Mutating a minibinder against a DUF3806 domain

The binder covers a mixed surface on its target, a DUF3806 domain-containing protein from Micrococcales. A loop presents a phenylalanine flanked by aspartates, a neighboring strand offers its backbone for pairing, and a helical face displays a methionine and an arginine. The N-terminal segment borders the site. The binder has 64 residues, arranged as three helices and a short C-terminal strand.

Target sequence: MGASLQPVVEPLGEDERARIAAALAALGAEGVEVDDLHSLGAGLDRAYASWSEAPEGARPDHAAVVERYALGIGEHLDRHTDLDWQVVTDVFGTDLALTEGFKGSFVVVPHNLVAGRWMRGETGWVEPVVGHIVRRRNRR

Starting binder: SMLDLLEKLFKEDGDTSPTALGFIMRFVGQNFDKPLTEKEIREDAKKLKKLVKAYKENPVVTYV

The two are predicted to dock like this:
Amino acid sequence: MGASLQPVVEPLGEDERARIAAALAALGAEGVEVDDLHSLGAGLDRAYASWSEAPEGARPDHAAVVERYALGIGEHLDRHTDLDWQVVTDVFGTDLALTEGFKGSFVVVPHNLVAGRWMRGETGWVEPVVGHIVRRRNRR
Amino acid sequence: SMLDLLEKLFKEDGDTSPTALGFIMRFVGQNFDKPLTEKEIREDAKKLKKLVKAYKENPVVTYV
């Protein structure tokens, strides 16, 4: 059976760049410094706390918040590591990711990180988890 | 949550590997905002387990 699990890796297009730009603008409006993992983490933790404290019927759309912080974390990785933004398509779908270039053998999908931990209500993870990746790949 | 259920289902098979977690997280990221029922998640978990097994036999990428 020759089916490949290798993701298809493509450069960013106009739509992907616009999504990233919009997320960065929104983070900036909140006073979040994308170059500072502590700022990113504190911002995400505040957003989760505010979201979780609202009555269930009054909670805002968490998908937009998850997207905003996922793209902020991804931009941090793009700026501070040897990983680069790419569009990754696999059996699960298409998403923005940070990869080692065209091969894509090491793939960070920031949406996965944020979405999963949001579902569990985890806080305080951005700095240690993302910081670990930065320390291992800090050739930028 | 979807993530908790998926991890439980894989743990019942004895699979707490980083590979399984990576694929679980990829699935969660793509289905995060969908109103999947527990039955649907259990059905998808069966497919996900087959993918994880296939990947372990021929690893081509590391997801984080």
């Amino acid at each position: 059976m020759g089916a490949s699990l290798q993701p298809v890796v493509e450069p960013l297009g106009e739509d992907e760049r616009a999504r990233i730009a919009a997320a960065l603008a929104a983070l900036g409006a909140e006073g979040v410094e994308v170059d500072d993992l502590h700022s990113l983490g504190a911002g995400l933790d505040r957003a989760y706390a505010s979201w979780s404290e609202a009555p269930e019927g009054a909670r805002p759309d968490h998908a937009a918040v998850v997207e905003r912080y996922a793209l902020g974390i991804g931009e941090h990785l793009d700026r501070h590591t040897d990983l680069d933004w790419q569009v990754v398509t696999d059996v699960f779908g298409t998403d923005l990711a940070l990869t080692e270039g065209f091969k894509g053998s090491f793939v960070v999908v920031p949406h996965n990180l944020v979405a999963g931990r949001w579902m569990r209500g985890e806080t305080g993870w951005v700095e240690p988890v993302v910081g670990h990746i930065v320390r291992r790949r800090n050739r930028r | 949550s979807m993530l908790d259920l998926l991890e439980k289902l894989f743990k019942e098979d004895g699979d707490t590997s980083p590979t399984a977690l990576g694929f679980i997280m990829r699935f969660v990221g793509q289905n995060f905002d969908k109103p999947l029922t527990e039955k649907e998640i259990r059905e998808d978990a069966k497919k996900l387990k087959k993918l994880v097994k296939a990947y372990k036999e021929n690893p081509v990428v590391t997801y984080v």

All structures and effects here are computed, by comparing predicted interfaces, and none is measured. Each mutant is made from the running best, initially the starting binder, and judged against it. Mutations always refer to the binder, and target residues are identified as such.

Mutant 1. F27L/Y63E is predicted to destabilize the complex, and no reliable binding pose emerges. F27, in helix 2, rests against target F92, while Y63, on the strand, hydrogen-bonds to target D90 and lies over target V107 and V109. Leucine offers less surface, and glutamate brings a negative charge toward an aspartate. Either could be responsible, and neither is kept.

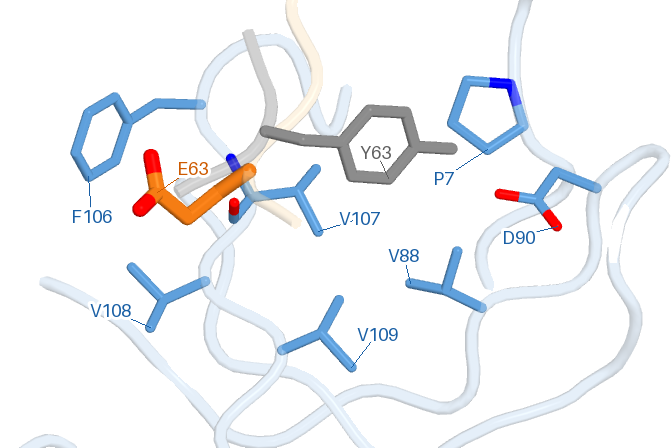
Y63E laid onto the earlier pose near target D90, V107 and V109, with the old side chain gray, the new one orange and target residues blue. In every panel, a dashed line is a polar contact in that particular model; the text goes by what most predictions agree on, which may be fewer bonds.

Mutant 2. With F23H/Q30Y, the prediction is a less stable complex of uncertain arrangement. Both original helix 2 residues touch target F92, and Q30 also hydrogen-bonds to target D95. Histidine makes a nonpolar contact more polar, and a rigid tyrosine may be unable to reproduce glutamine's bond. The starting binder remains the running best.

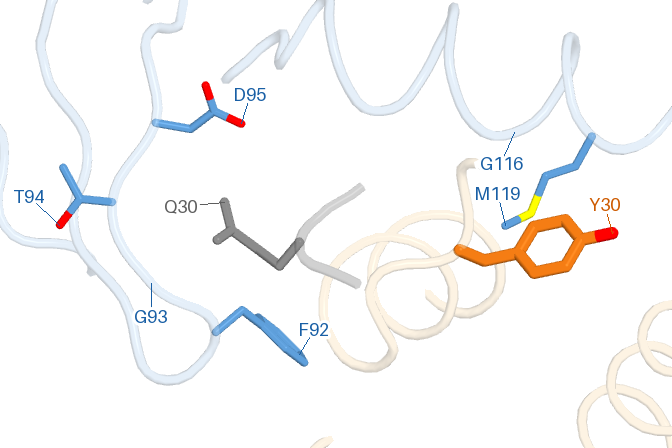
Q30Y laid onto the earlier pose, with target F92, G93, T94 and D95.

Mutant 3. F23Y/F32L is also predicted to destabilize the complex, leaving the binder's placement in doubt. Tyrosine adds a hydroxyl to the ring that meets target F92. F32, in the loop after helix 2, sits against target H62, V66 and A115, a patch that leucine may fill less completely. The pair is dropped.

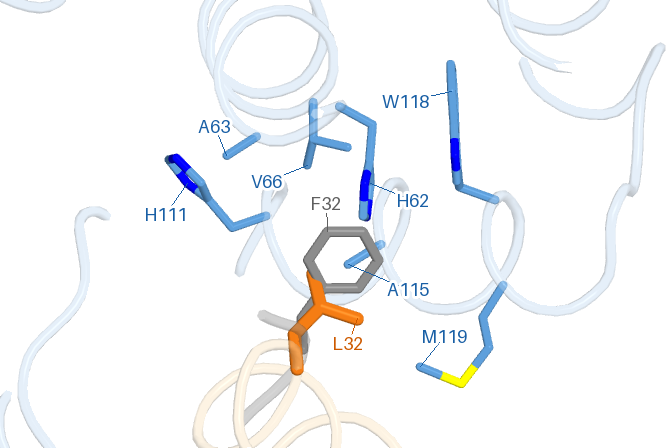
F32L beside target H62, V66 and A115.

Mutant 4. G29L/L51M gives a predicted loss of stability and no dependable pose. G29, in helix 2, only grazes target H111, N112 and A115, but a glycine so near another helix may have no room for a side chain. In helix 3, methionine replaces the leucine against target F92 with something more flexible. Crowding at position 29 is plausible but untested on its own, and both mutations are discarded.

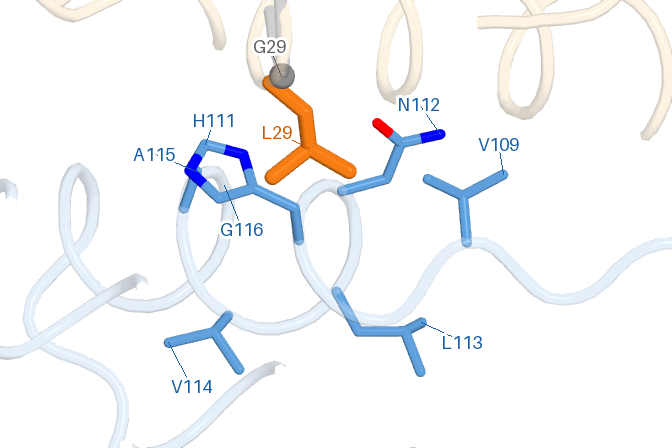
G29L laid onto the earlier pose, facing target H111, N112 and A115.

Mutant 5. R26H/L48F is expected to destabilize the complex, and the binder is not placed with confidence. From helix 2, R26 forms salt bridges with target D90 and D95, hydrogen-bonds to the backbone of target G93 and leans on target F92. Histidine, shorter and mostly neutral, probably cannot do all this. Phenylalanine at 48 also adds bulk where helix 3 meets target F92. The running best is unchanged.

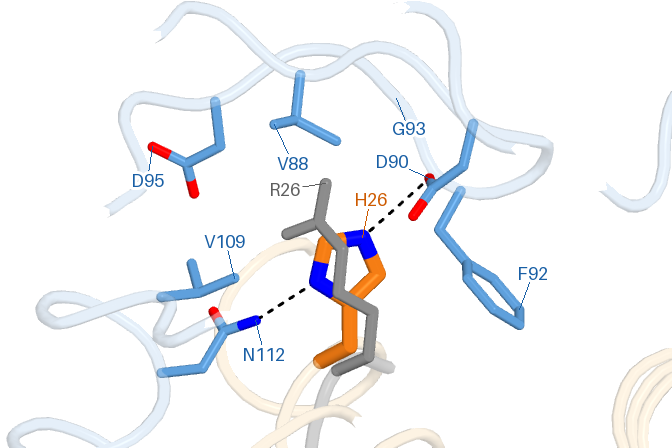
R26H among target D90, F92, G93 and D95.

Mutant 6. For E7K/Y63F, the computed effect is destabilizing, with no trustworthy pose. E7, in helix 1, forms a salt bridge with target R120, so lysine puts like charges together. Phenylalanine at 63 keeps the ring but lacks the hydroxyl that bonds to target D90. Each mutation removes a polar interaction, and their costs cannot be separated. Neither goes forward.

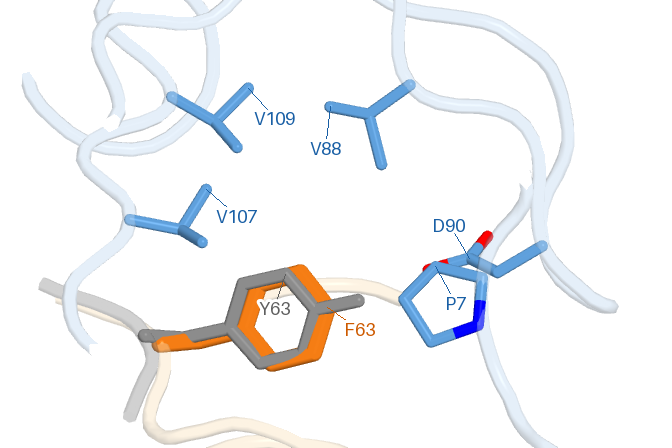
Y63F near target D90, V107 and V109.

Mutant 7. F32L/V60I is predicted to destabilize the complex, whose geometry becomes unclear. V60, just before the strand, touches target L5 and Q6, and isoleucine enlarges it only modestly. F32L has now fared poorly with different partners, which suggests, without proving, that target H62, V66 and A115 prefer the aromatic ring. This mutant is set aside.

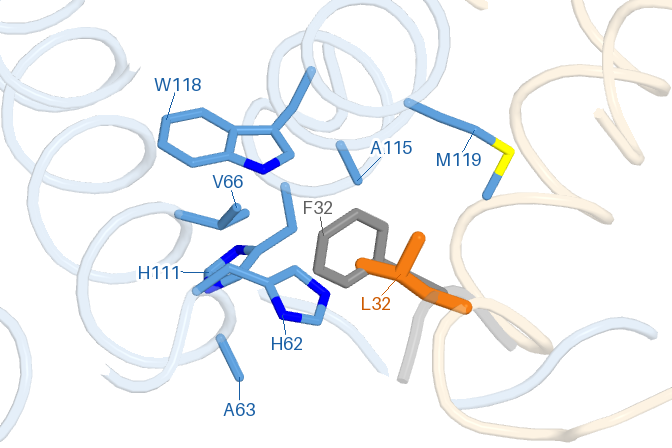
F32L with target H62, A63, V66 and A115.

Mutant 8. F23Q/Y55F lowers the predicted stability, and no convincing pose is found. Glutamine replaces the ring against target F92 with a polar amide, which may weaken nonpolar packing. Y55, in helix 3, touches target L5, a contact that phenylalanine should be able to make, so that contact gives no clear reason for a loss. The starting binder stays.

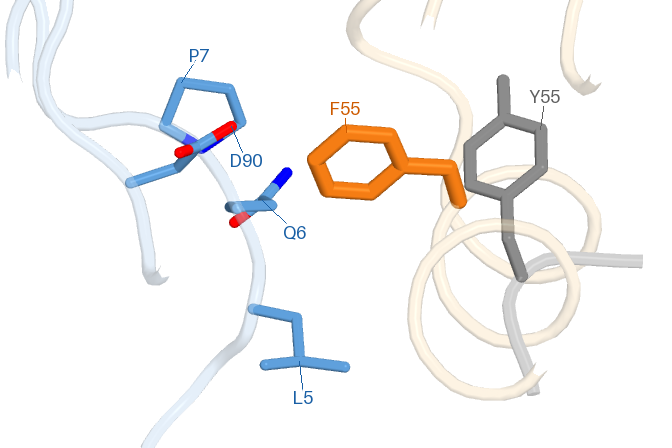
Y55F next to target L5, Q6 and P7.

Mutant 9. D4E/A54E is modelled as destabilizing, without a well-defined complex. D4, in helix 1, forms a salt bridge with target R120, and glutamate keeps that charge on a longer arm. A54, in helix 3, only brushes target L5. A charge beside this leucine may be unfavorable, but such light contact hardly explains the result. Both mutations are left behind.

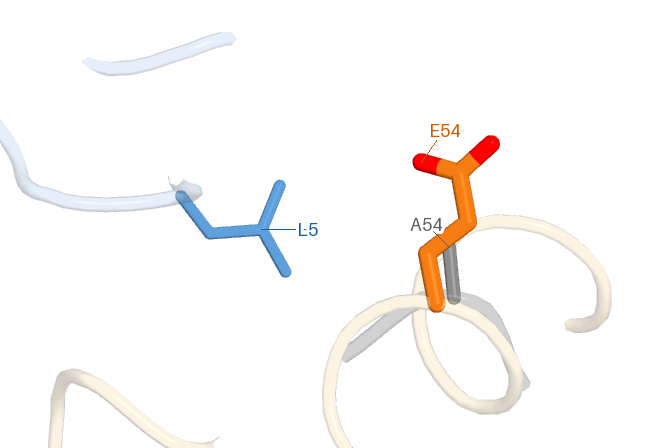
A54E beside target L5.

Mutant 10. D4H/V61L is predicted to leave the stability of the complex about the same. H4 gives up the salt bridge and scarcely reaches target R120. L61, just ahead of the strand, touches target P7, S105 and V107, as valine does. The D4 bridge may be dispensable while binder E7 is available, although leucine could be offsetting its loss. With no clear gain, the running best stands.

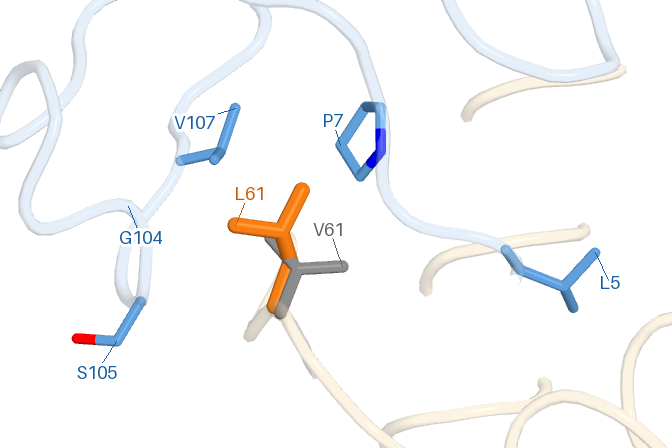
V61L against target P7, S105 and V107.

Mutant 11. R26E/L48V is predicted to destabilize the complex and yields no credible pose. Glutamate puts a negative charge where arginine bridges target D90 and D95, probably turning attraction into repulsion. Valine shortens the side chain that reaches target F92. As in mutant 5, positions 26 and 48 change together, so blaming the lost arginine remains an inference. The pair is rejected.

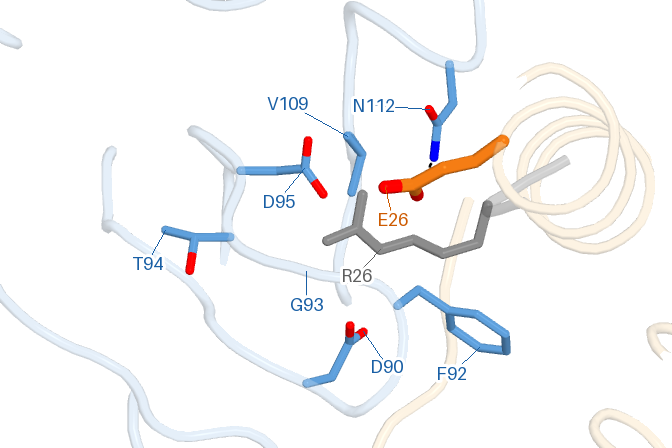
R26E near target D90, F92 and D95.

Mutant 12. Under F32I/Y63M, predicted stability falls and the pose is unresolved. Isoleucine removes the ring from the patch at target H62, V66 and A115. Methionine could still cover target V107 and V109, but cannot replace tyrosine's hydrogen bond to target D90. Hydrophobicity alone seems insufficient at one or both sites, and the aromatic residues are retained.

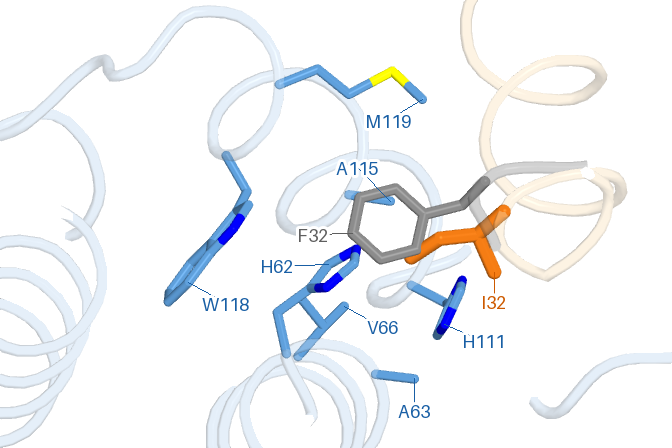
F32I laid onto the earlier pose, near target H62, V66 and A115.

Mutant 13. D4A/V28M is expected to destabilize the complex, with the binder's position uncertain. Alanine removes the salt bridge to target R120, though mutant 10 loses it with little net effect. That turns suspicion toward position 28 in helix 2, where a compact valine meets target M119 and a longer methionine may fit poorly. Neither mutation is adopted.

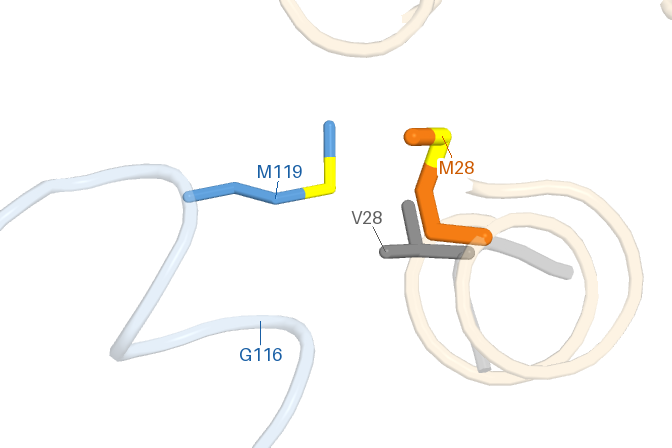
V28M near target G116 and M119.

Mutant 14. Q30R/D33L is predicted to stabilize the complex. Where glutamine hydrogen-bonds to target D95, R30 makes a salt bridge, and it adds hydrogen bonds to the backbone of target F92 and T94 while still lying against F92. A long, positive side chain suits this acidic loop and its backbone oxygens. In the binder's loop, L33 settles onto target A63, which aspartate hardly touches. Binder Y63 loses contact with target V109. Either mutation could supply the gain, and together they make the new running best.

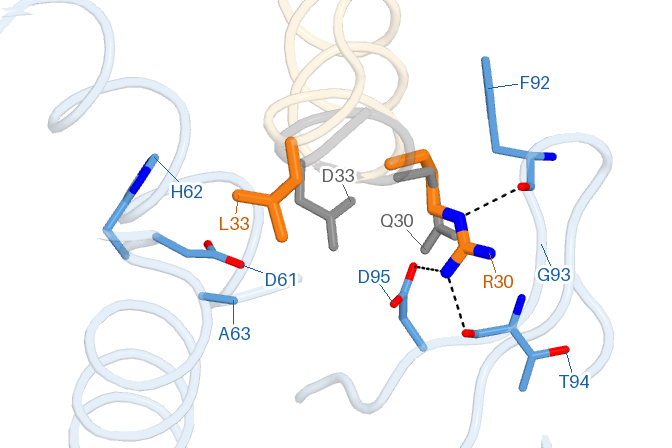
Q30R and D33L with target A63, F92, T94 and D95.

Mutant 15. L33I/L51M is predicted to destabilize the new complex, and no firm pose remains. Isoleucine branches closer to the backbone than leucine and may meet target A63 less comfortably. L51 now lies against target V91 and F92. Its replacement by methionine also features in mutant 4, hinting that leucine's shape matters here. Mutant 14 remains the running best.

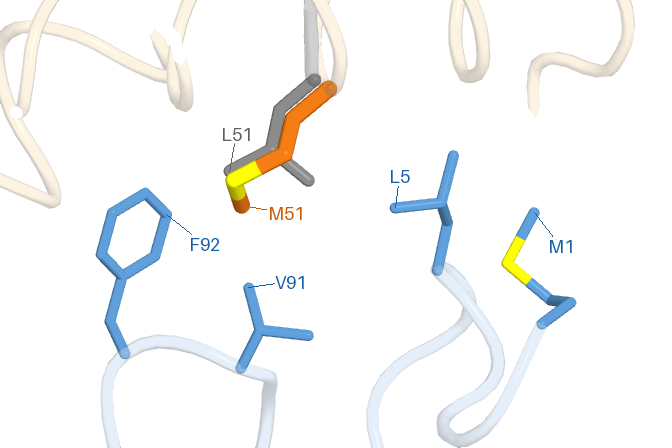
L51M beside target V91 and F92.

Mutant 16. For S1N/F23L, the computed effect is stabilizing. At the binder's N-terminus, N1 keeps serine's contact with target M119 and adds a hydrogen bond to its backbone, perhaps through the longer reach of the amide. L23 still rests on target F92, so a ring is not essential there. Elsewhere, binder A54 gains contact with target L5 and binder Y63 regains target V109, while binder V61 leaves target S105. Both mutations enter the running best, their contributions unseparated.

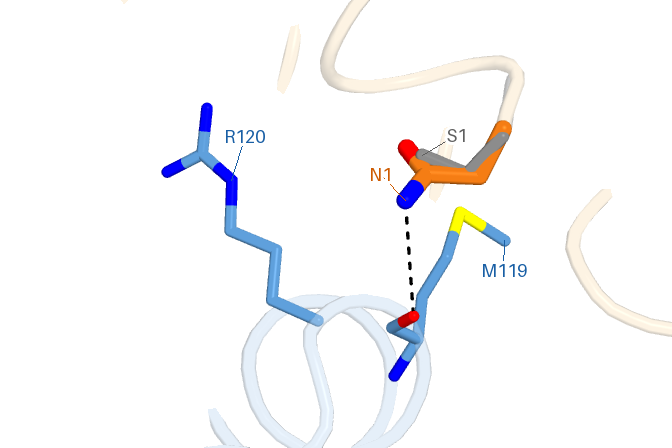
S1N next to target M119 and R120.

Mutant 17. L23F/Y55N is predicted to stabilize the complex further. The restored F23 touches target L5 as well as F92. N55 stays against target L5 but loses the backbone hydrogen bond that Y55 makes to it in the running best. Binder L51 gains target L5 as binder A54 loses it, and binder Y63 trades target V109 for F92. The smaller residue at 55 may allow this repacking, though neither mutation is tested alone. Both are carried forward.

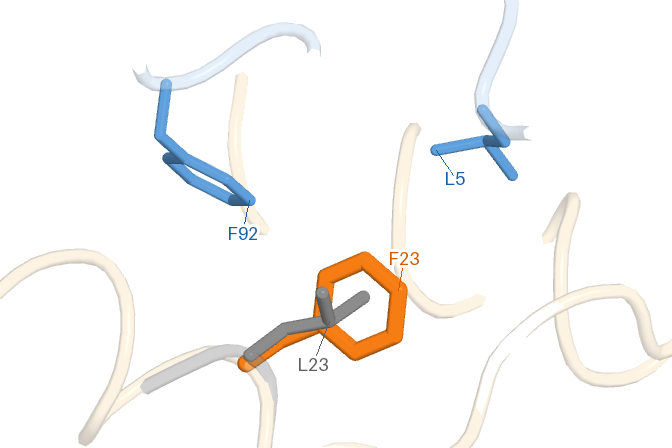
L23F with target L5 and F92.

Mutant 17 is the overall best. It differs from the start by S1N/Q30R/D33L/Y55N and is predicted to form a far more stable complex, with a confidently modelled interface.

Final binder: NMLDLLEKLFKEDGDTSPTALGFIMRFVGRNFLKPLTEKEIREDAKKLKKLVKANKENPVVTYV

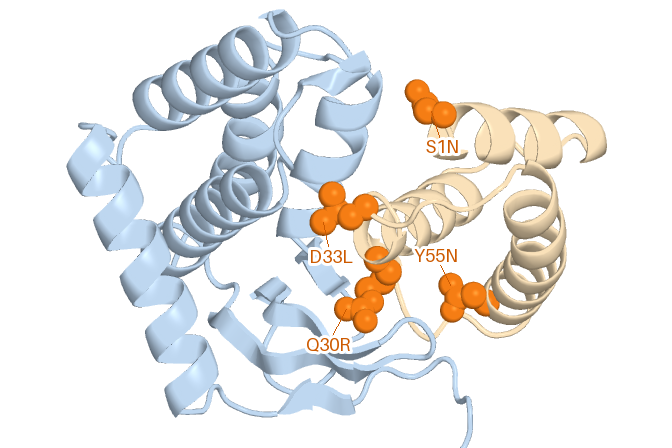
The final complex, with the target pale blue, the binder pale orange and side chains that differ from the start as orange spheres.

The predictions favor a binder that surrounds target F92 with nonpolar side chains and meets the nearby aspartates with positive charge. That means phenylalanine or leucine at binder position 23, leucines at 48 and 51, and arginines at 26 and 30. Tyrosine at 63 adds a hydrogen bond to target D90, while binder T62 and V64 pair backbone to backbone with the target strand around V107.

On the target's helices, the favored binder places phenylalanine at 32 against H62, V66 and A115, leucine at 33 on A63, and valine at 28 and asparagine at 1 by M119. It also keeps an acidic partner, binder E7, for target R120. Positions 4, 55 and 61 each accept some change in at least one combination.

The predictions argue against like charges facing target D90, D95 or R120, polar groups at binder position 23, added bulk at 28 or 29, methionine at 51, and loss of the ring at 32 or the tyrosine at 63. Because every mutant carries paired mutations, these preferences are inferences, and actual binding remains untested.